Side-chain swaps in a nanobody against a Paenibacillus LytTR family protein

The target is a LytTR family DNA-binding domain-containing protein from Paenibacillus.

Target sequence: MSISIKGNILIVKRKDKIVFVPIERIYFIERQNQKTYIHQENEVTDSRLLLKELFVILPPNFKRLHKSFIVNFKRIQELVPVNDHIFEARYKGGKVALVSKKLCMDMIEGFEQMENGKEEHSN

Starting nanobody, numbered sequentially rather than by an antibody scheme: QVQLQESGGGLVQPGGSLRLSCAASGFIDSIIDMRWYRQAPGEEREFVAFIDRLGGLINYADSVKGRFTISRDNGKNTLYLQMNSLKPEDTAVYFCVALEPNQPASWGQGTQVTVSS

Predicted complex (target, then binder):
């Protein structure tokens, strides 16, 4: 089973058809019960590919900040703390994905260090 | 495709409560998430509430948070919306929506909720 990107379109080959998913419309990708679900606002495409296989071909705005999700940061409307360890990433249409607080903060600190190395960006 | 039928709408005074139901039939095992939308006369449909297939992820529009509760009974394949502390602004046709993989979203025909003094 193969998957590829041509331009800004994720090409998902299924047994019965080929599905073209515009990358800018992807909110997040979820792994659940041995299936992977590629979520748009009002469409979901399933795949048997693992999150790690998808992650290596996606553009940099896609982040793997939870074991079960790849989130598109360009489409997140809100990050809302739900406990000491987890944000909910909330999208248009009410859709929700999960993000580790630790992984998210480590990513933000990494950007601050690359930009100028200031200590005042401890957030 | 799944087929959806809403019920439980009606006329209620401000501050009152209603419970909407959405019965799903057909190929219900493939449903990924279910939602409530609403549409007031002359306005676009707006998101109200979301629940995923396992019931672990729930989201609400800010305008209804704390007043509305979405829930699901997978054994009866029914989606519910408990609406408390109703306001005139909640007056709308309420639609149940189900999302299946590789299919367009399925929409019910809607149920009218009218909140008037």
């Amino acid at each position: 089973m193969s998957i590829s990107i041509k331009g800004n379109i994720l090409i998902v080959k299924r047994k019965d058809k080929i599905v073209f998913v515009p990358i800018e419309r992807i909110y997040f990708i979820e792994r659940q019960n041995q299936k992977t679900y590629i979520h748009q606002e009002n469409e979901v495409t399933d795949s048997r590919l693992l999150l790690k296989e998808l992650f290596v071909i996606l553009p940099p705005n896609f982040k793997r900040l939870h074991k079960s999700f790849i989130v598109n940061f360009k489409r997140i409307q809100e990050l809302v703390p739900v406990n000491d360890h987890i944000f909910e990433a909330r999208y248009k249409g009410g859709k929700v994905a999960l993000v580790s607080k630790k992984l998210c903060m480590d990513m933000i600190e990494g950007f601050e260090q690359m930009e100028n190395g200031k200590e005042e960006h401890s957030n | 495709q799944v087929q959806l039928q809403e019920s439980g709408g009606g006329l209620v005074q401000p501050g009152g409560s209603l419970r909407l139901s959405c019965a799903a039939s057909g190929f219900i095992d493939s449903i990924i998430d279910m939602r409530w939308y609403r549409q007031a006369p002359g306005e676009e449909r707006e998101f109200v509430a979301f629940i995923d297939r396992l019931g672990g992820l729930i989201n609400y529009a800010d305008s209804v948070k704390g007043r509305f509760t979405i829930s699901r009974d997978n054994g009866k394949n029914t989606l519910y919306l408990q609406m408390n502390s109703l306001k005139p602004e909640d007056t709308a046709v309420y639609f149940c929506v189900a999302l299946e993989p590789n299919q367009p979203a399925s929409w019910g025909q809607g149920t009218q909720v009218t909140v008037s003094s």

All structures and binding outcomes here come from computation, with no experimental measurement behind them.

The first candidate makes I32M, F50Q, R53I and P101F in the starting binder, which serves as the baseline. Binder I32 rests on target Y37, F50 on target G94, K95 and V96, and P101 on target Y37 and D46, while R53 grazes target Q32 and Y37. With these swaps, predicted binding goes down sharply. No reliable pose emerges, so the responsible swap cannot be identified.

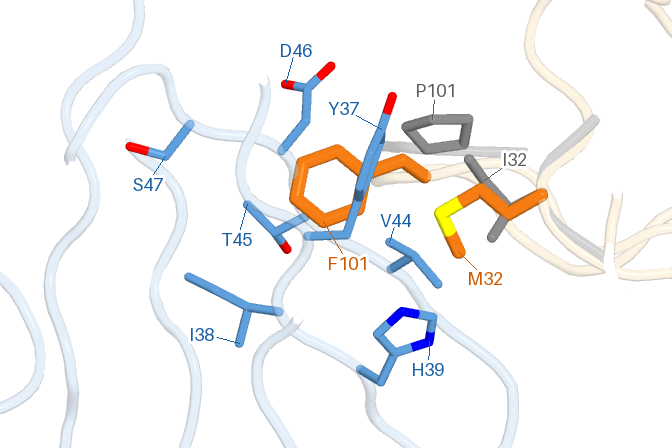
P101F and I32M overlaid on the baseline pose near target Y37, V44 and D46, with old side chains gray, new ones orange and target residues blue. Each close-up shows one of several predicted models, with close polar atoms joined by dashes; some don't hold up in repeat predictions, and the text doesn't count them.

The next candidate combines D33N, R53L, P101T and Q103S. Binder D33 forms a salt bridge with target K95, R53 and P101 sit as before, and Q103 has no lasting contact. This variant may well bind far less tightly than the baseline. Its placement is uncertain. Neutralizing D33 removes a charge pair, a plausible cost that is not isolated here.

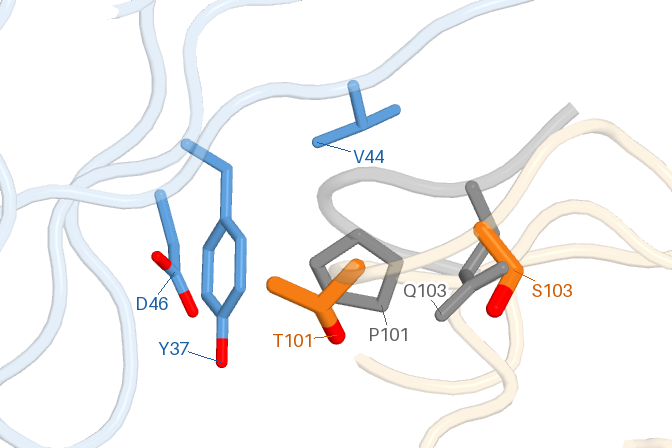
P101T and Q103S overlaid on the baseline pose beside target Y37, V44 and D46.

L57I, I58Y, L99Y and N102S follow. In CDR2, L57 lies against target V96 and L98, and I58 brushes target E88. In CDR3, L99 contacts target N42 and E43, while N102 leans on target R14 and hydrogen-bonds to target V44 and D46. We would expect much weaker binding than the baseline's. The model finds no convincing arrangement, and the shorter serine may be unable to reproduce the asparagine's bonds.

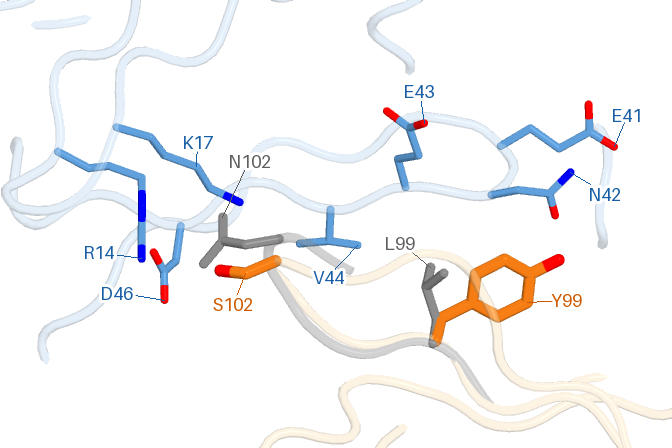
N102S and L99Y overlaid on the baseline pose near target R14, N42, E43 and D46.

G55N alters a CDR2 glycine that has no persistent target contact. The predicted strength of binding stays about the same, and the baseline is retained. N55 hydrogen-bonds to target E30 and binder L54 gains contact with target Y37. An exposed hydrogen bond may gain little, since it replaces bonds to water.

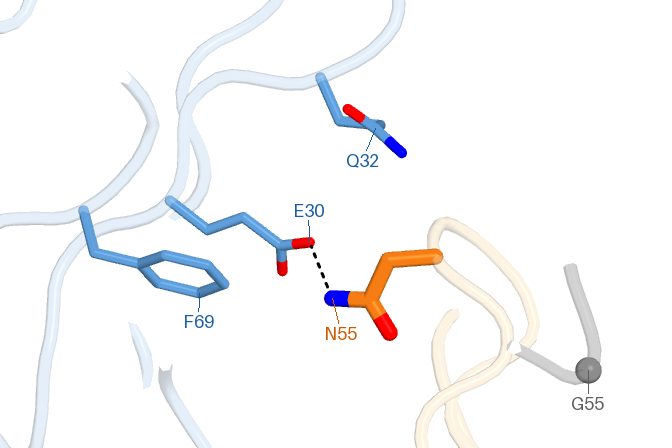
G55N near target E30, Q32 and F69, with the old binder overlaid on the new pose.

Another candidate joins F50I, L57I, N59S and N102R. Binder F50, L57 and N59 all meet target V96, with N59 also touching target R90 and bonding to the backbone of target G94. Binder N102 holds target V44 and D46. Where these swaps are made, modelled affinity falls steeply. No dependable pose remains, perhaps because two separate contact patches are disturbed together.

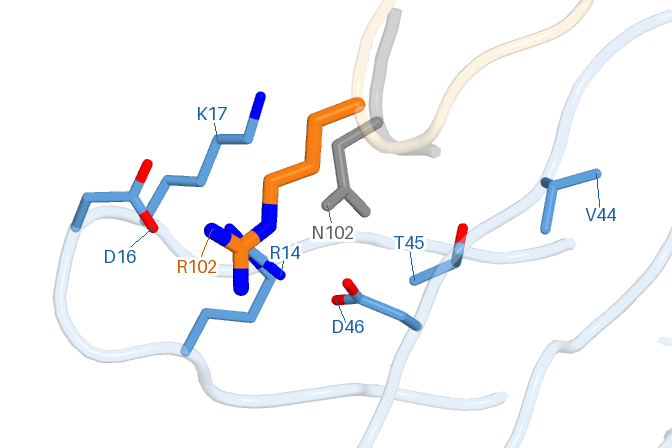
N102R overlaid on the baseline pose near target R14, K17, V44 and D46.

L57R replaces the CDR2 leucine lying on target V96 and L98. With it installed, the nanobody is predicted to be a superior binder, and it becomes the baseline. R57 keeps both contacts, reaches target F69, hydrogen-bonds to the backbone of target V96 and forms a salt bridge with target E30. Arginine probably suits this site because its long hydrocarbon stem covers the nonpolar patch while its charged tip reaches the neighboring acid.

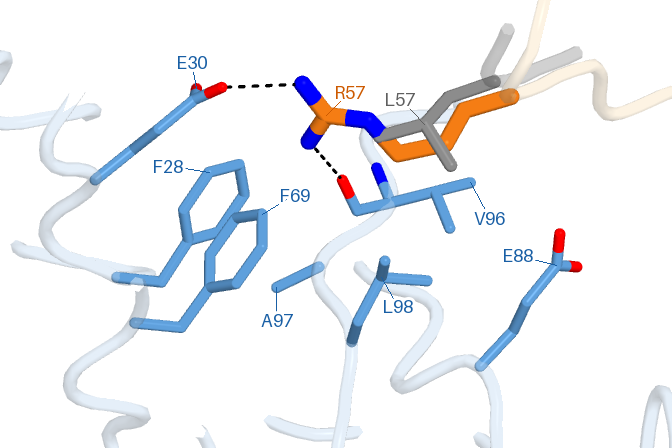
L57R among target E30, F69, V96 and L98.

I32V, R35Y, L99F and N102F come next. Binder I32 touches target Y37, R35 hydrogen-bonds to target N42 and the backbone of target E41, L99 spans target N42 to V44, and N102 bonds to target V44 and D46. If these swaps are made, computed binding drops heavily, with no trustworthy pose. The aromatic rings may fit poorly along this largely polar surface, although no individual swap can be blamed.

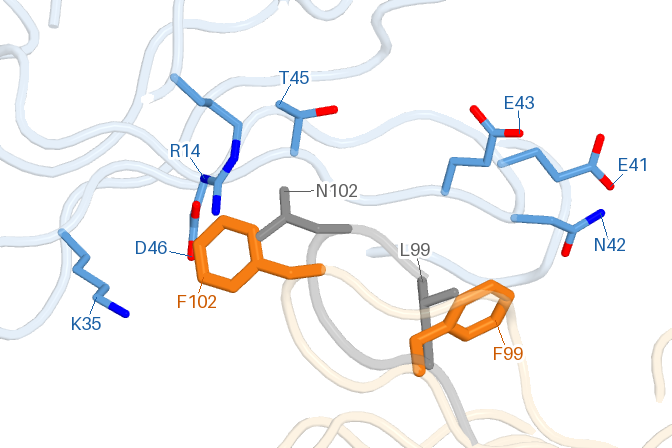
N102F and L99F overlaid on the baseline pose near target R14, N42, E43 and D46.

G55N now appears alongside R57, again replacing a glycine without a steady partner. Taken alone, it may well make binding much weaker than the baseline's. N55 again bonds to target E30, and binder N102 gains contacts with target R14 and K17. However, binder R57 loses its packing against target V96 and L98, and binder F50 leaves target V96. N55 and R57 may compete for room around E30, which would explain why the same swap is harmless beside L57.

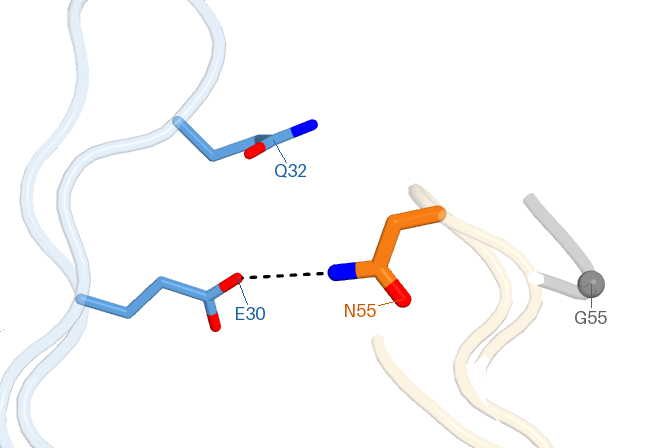
G55N near target E30 and Q32, with the old binder overlaid on the new pose.

N102V changes the CDR3 residue that pairs backbone to backbone with target V44 and hydrogen-bonds to both the backbone and side chain of target D46. We would expect far weaker binding than the baseline's. This swap alone leaves the model unable to place the binder reliably. Valine has no side-chain hydrogen-bonding groups, so the asparagine's amide is probably an anchor for the loop.

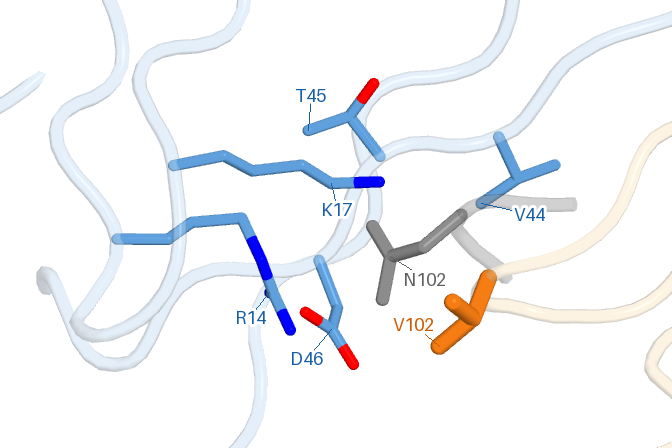
N102V overlaid on the baseline pose near target R14, V44 and D46.

The following candidate carries R53S, I58T, L99I and E100P. Binder R53 now has no steady partner, I58 skims target E88 and R90, L99 covers target N42 to V44, and E100 just reaches target V44. The predicted strength of binding shrinks greatly, and the pose is unresolved. Proline restricts the backbone and could distort CDR3, but the other swaps may contribute.

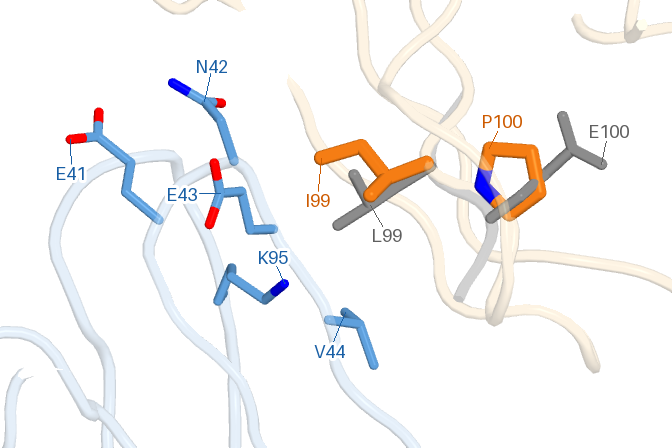
L99I and E100P overlaid on the baseline pose near target N42, E43 and V44.

N59Q, L99A, P101A and N102E alter the binder's bond to target G94 and its CDR3 contacts with target Y37, N42 to V44, and D46. Where they are made, computed affinity slips a long way. No credible pose is found. The alanines offer less packing surface, and E102 would bring a negative charge close to target D46, either of which could hurt.

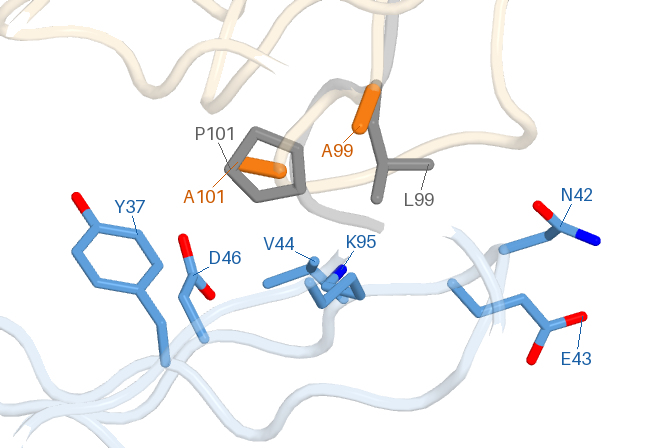
L99A and P101A overlaid on the baseline pose near target Y37, E43, V44 and D46.

I58T changes a CDR2 residue that only skims target E88 and R90. With it installed, the nanobody is predicted to be a markedly inferior binder. T58 keeps those faint contacts and brushes target V96, while binder L99 loses contact with target E43. These small shifts do not explain so large a loss.

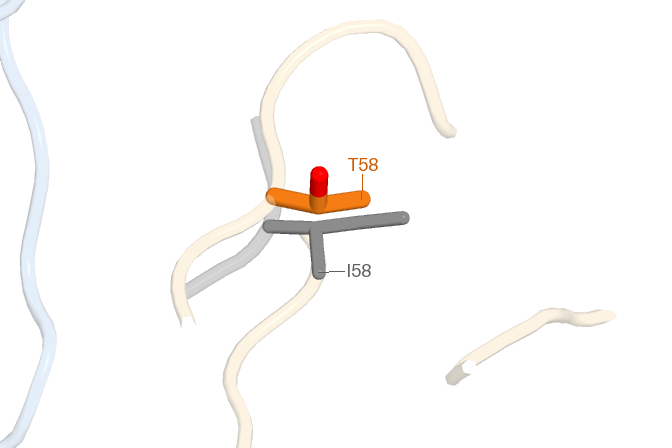
I58T, with no target residue close enough to be drawn.

R35P, F50H, L99T and E100Q are then combined. Binder R35 bonds to target E41 and N42, F50 covers target G94 to V96, L99 covers target N42 to V44, and E100 grazes target V44. With these swaps, modelled binding goes down substantially. P35 forfeits the hydrogen bonds, H50 bonds to the backbone of target G94 but loses V96, and T99 loses target N42. Q100 still only grazes target V44. The accumulated losses probably outweigh the new bond.

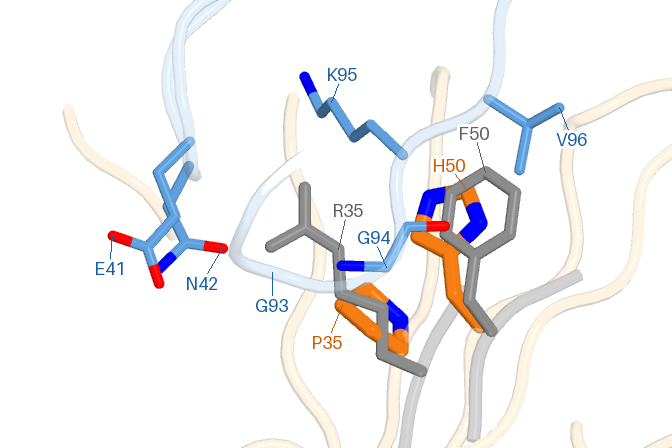
F50H and R35P near target E41, N42, G94, K95 and V96.

N59Y replaces the CDR2 asparagine that sits against target R90, G94 and V96 and bonds to the G94 backbone. On its own, this variant may well bind far less tightly than the baseline. It has no well-defined pose. Tyrosine is probably too bulky to reproduce the close approach of the small amide.

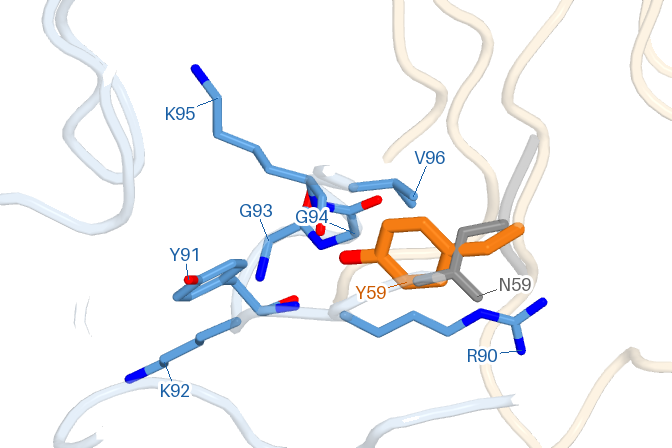
N59Y overlaid on the baseline pose near target R90, G94 and V96.

D52S, R53L, P101V and A105E make up the next candidate. Binder D52 and R53 lack steady contacts, P101 rests on target Y37 and D46, and A105 grazes target N42. We would expect stronger binding than the baseline's, and all four swaps are carried forward. V101 adds target V44 to the proline's contacts, E105 settles against target N42, and S52 and L53 still have no steady partner. Binder I32 also gains target V44, and binder R35 touches target G93 and bonds to its backbone. Fuller nonpolar packing around V44 may help, but no swap can be credited individually.

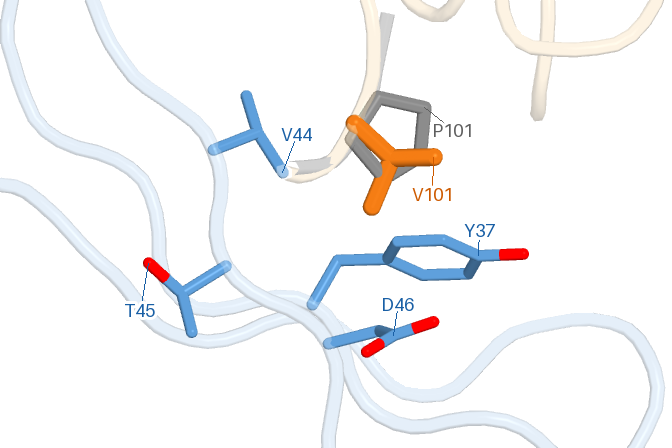
P101V beside target Y37, V44, T45 and D46.

I32Q, D33E, L99R and N102Q are applied to this baseline. Binder I32 and L99 both contact target V44, D33 pairs with target K95, and N102 bonds to target R14, V44 and D46. The computed strength of binding shrinks drastically, leaving no reliable pose. E33 and Q102 preserve the original chemistry but add length, which may misalign their bonds, and the polar replacements around V44 may also cost.

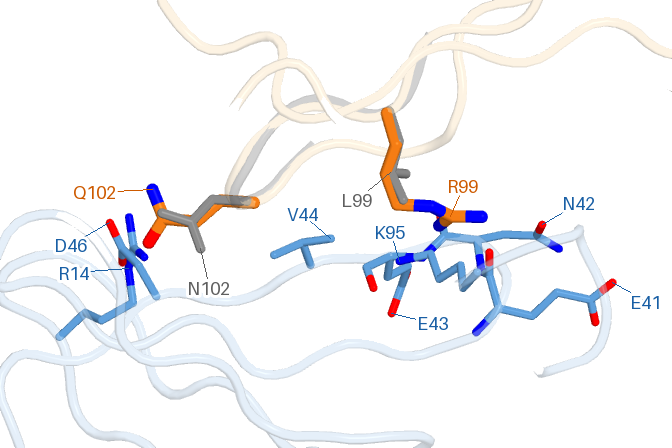
N102Q and L99R overlaid on the baseline pose near target R14, E43, V44 and D46.

A further candidate has I32Q, R35K, N59S and L99Q. Binder I32 and L99 flank target V44, R35 bonds to target E41, N42 and G93, and N59 bonds to target G94. Where these swaps are made, predicted affinity drops severely and the placement becomes uncertain. Lysine cannot spread hydrogen bonds as widely as arginine, which is one possible cause among several.

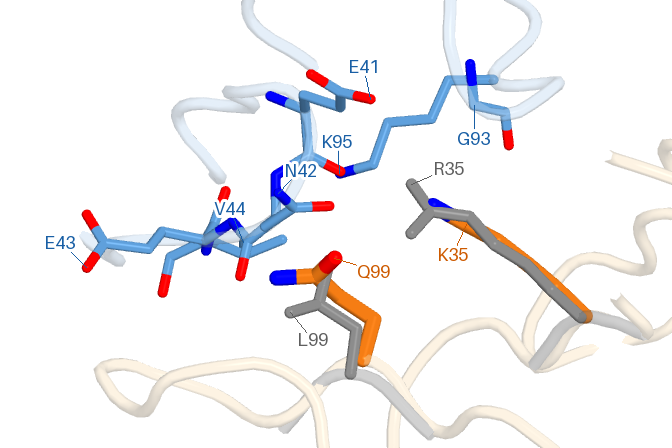
R35K and L99Q overlaid on the baseline pose near target E41, N42, V44 and G93.

I32V shortens the CDR1 side chain that rests on target Y37 and V44. With it installed, the nanobody is predicted to be a roughly equivalent binder, and the baseline stands. V32 keeps both contacts, although binder R35 no longer packs against target G93. The smaller branched side chain appears sufficient here.

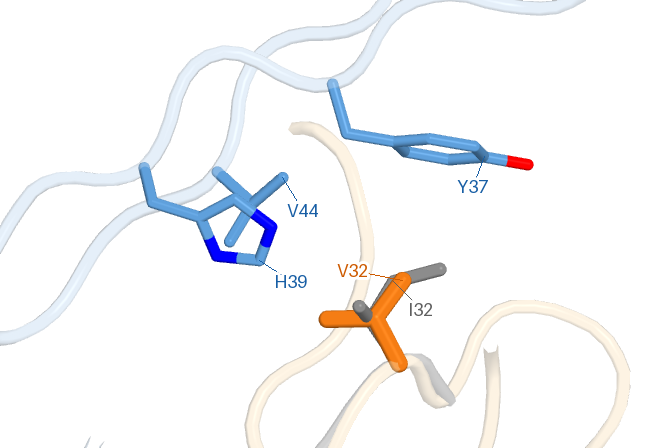
I32V beside target Y37, H39 and V44.

The best design overall carries D52S, R53L, L57R, P101V and A105E. It has a confidently modelled interface and is predicted to bind far better than the starting nanobody.

Final sequence: QVQLQESGGGLVQPGGSLRLSCAASGFIDSIIDMRWYRQAPGEEREFVAFISLLGGRINYADSVKGRFTISRDNGKNTLYLQMNSLKPEDTAVYFCVALEVNQPESWGQGTQVTVSS

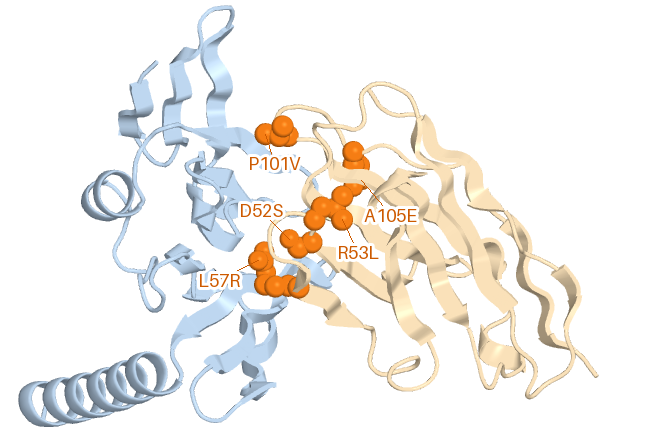
The final complex, with the target pale blue, the binder pale orange and side chains that differ from the start as orange spheres.

The predictions favor a binder that holds both the target strand around V44 and D46 and the stretch from G93 to L98. Single swaps give the clearest guidance: arginine at binder position 57 to span target V96, L98 and E30, asparagine at 59 for the target G94 backbone, and asparagine at 102 for target D46. They also favor keeping I58, for unclear reasons, and accept isoleucine or valine at 32 against target Y37 and V44.

Less directly, the modelled contacts and grouped swaps support binder D33 opposite target K95, R35 bonding to target E41, N42 and G93, aromatic F47 and F50 over target G93 to V96, and nonpolar L99 and V101 around target V44. The predictions argue against tyrosine at binder position 59, valine at 102, threonine at 58 and asparagine at 55 once R57 is present, and they rarely tolerate changing several established contacts at once.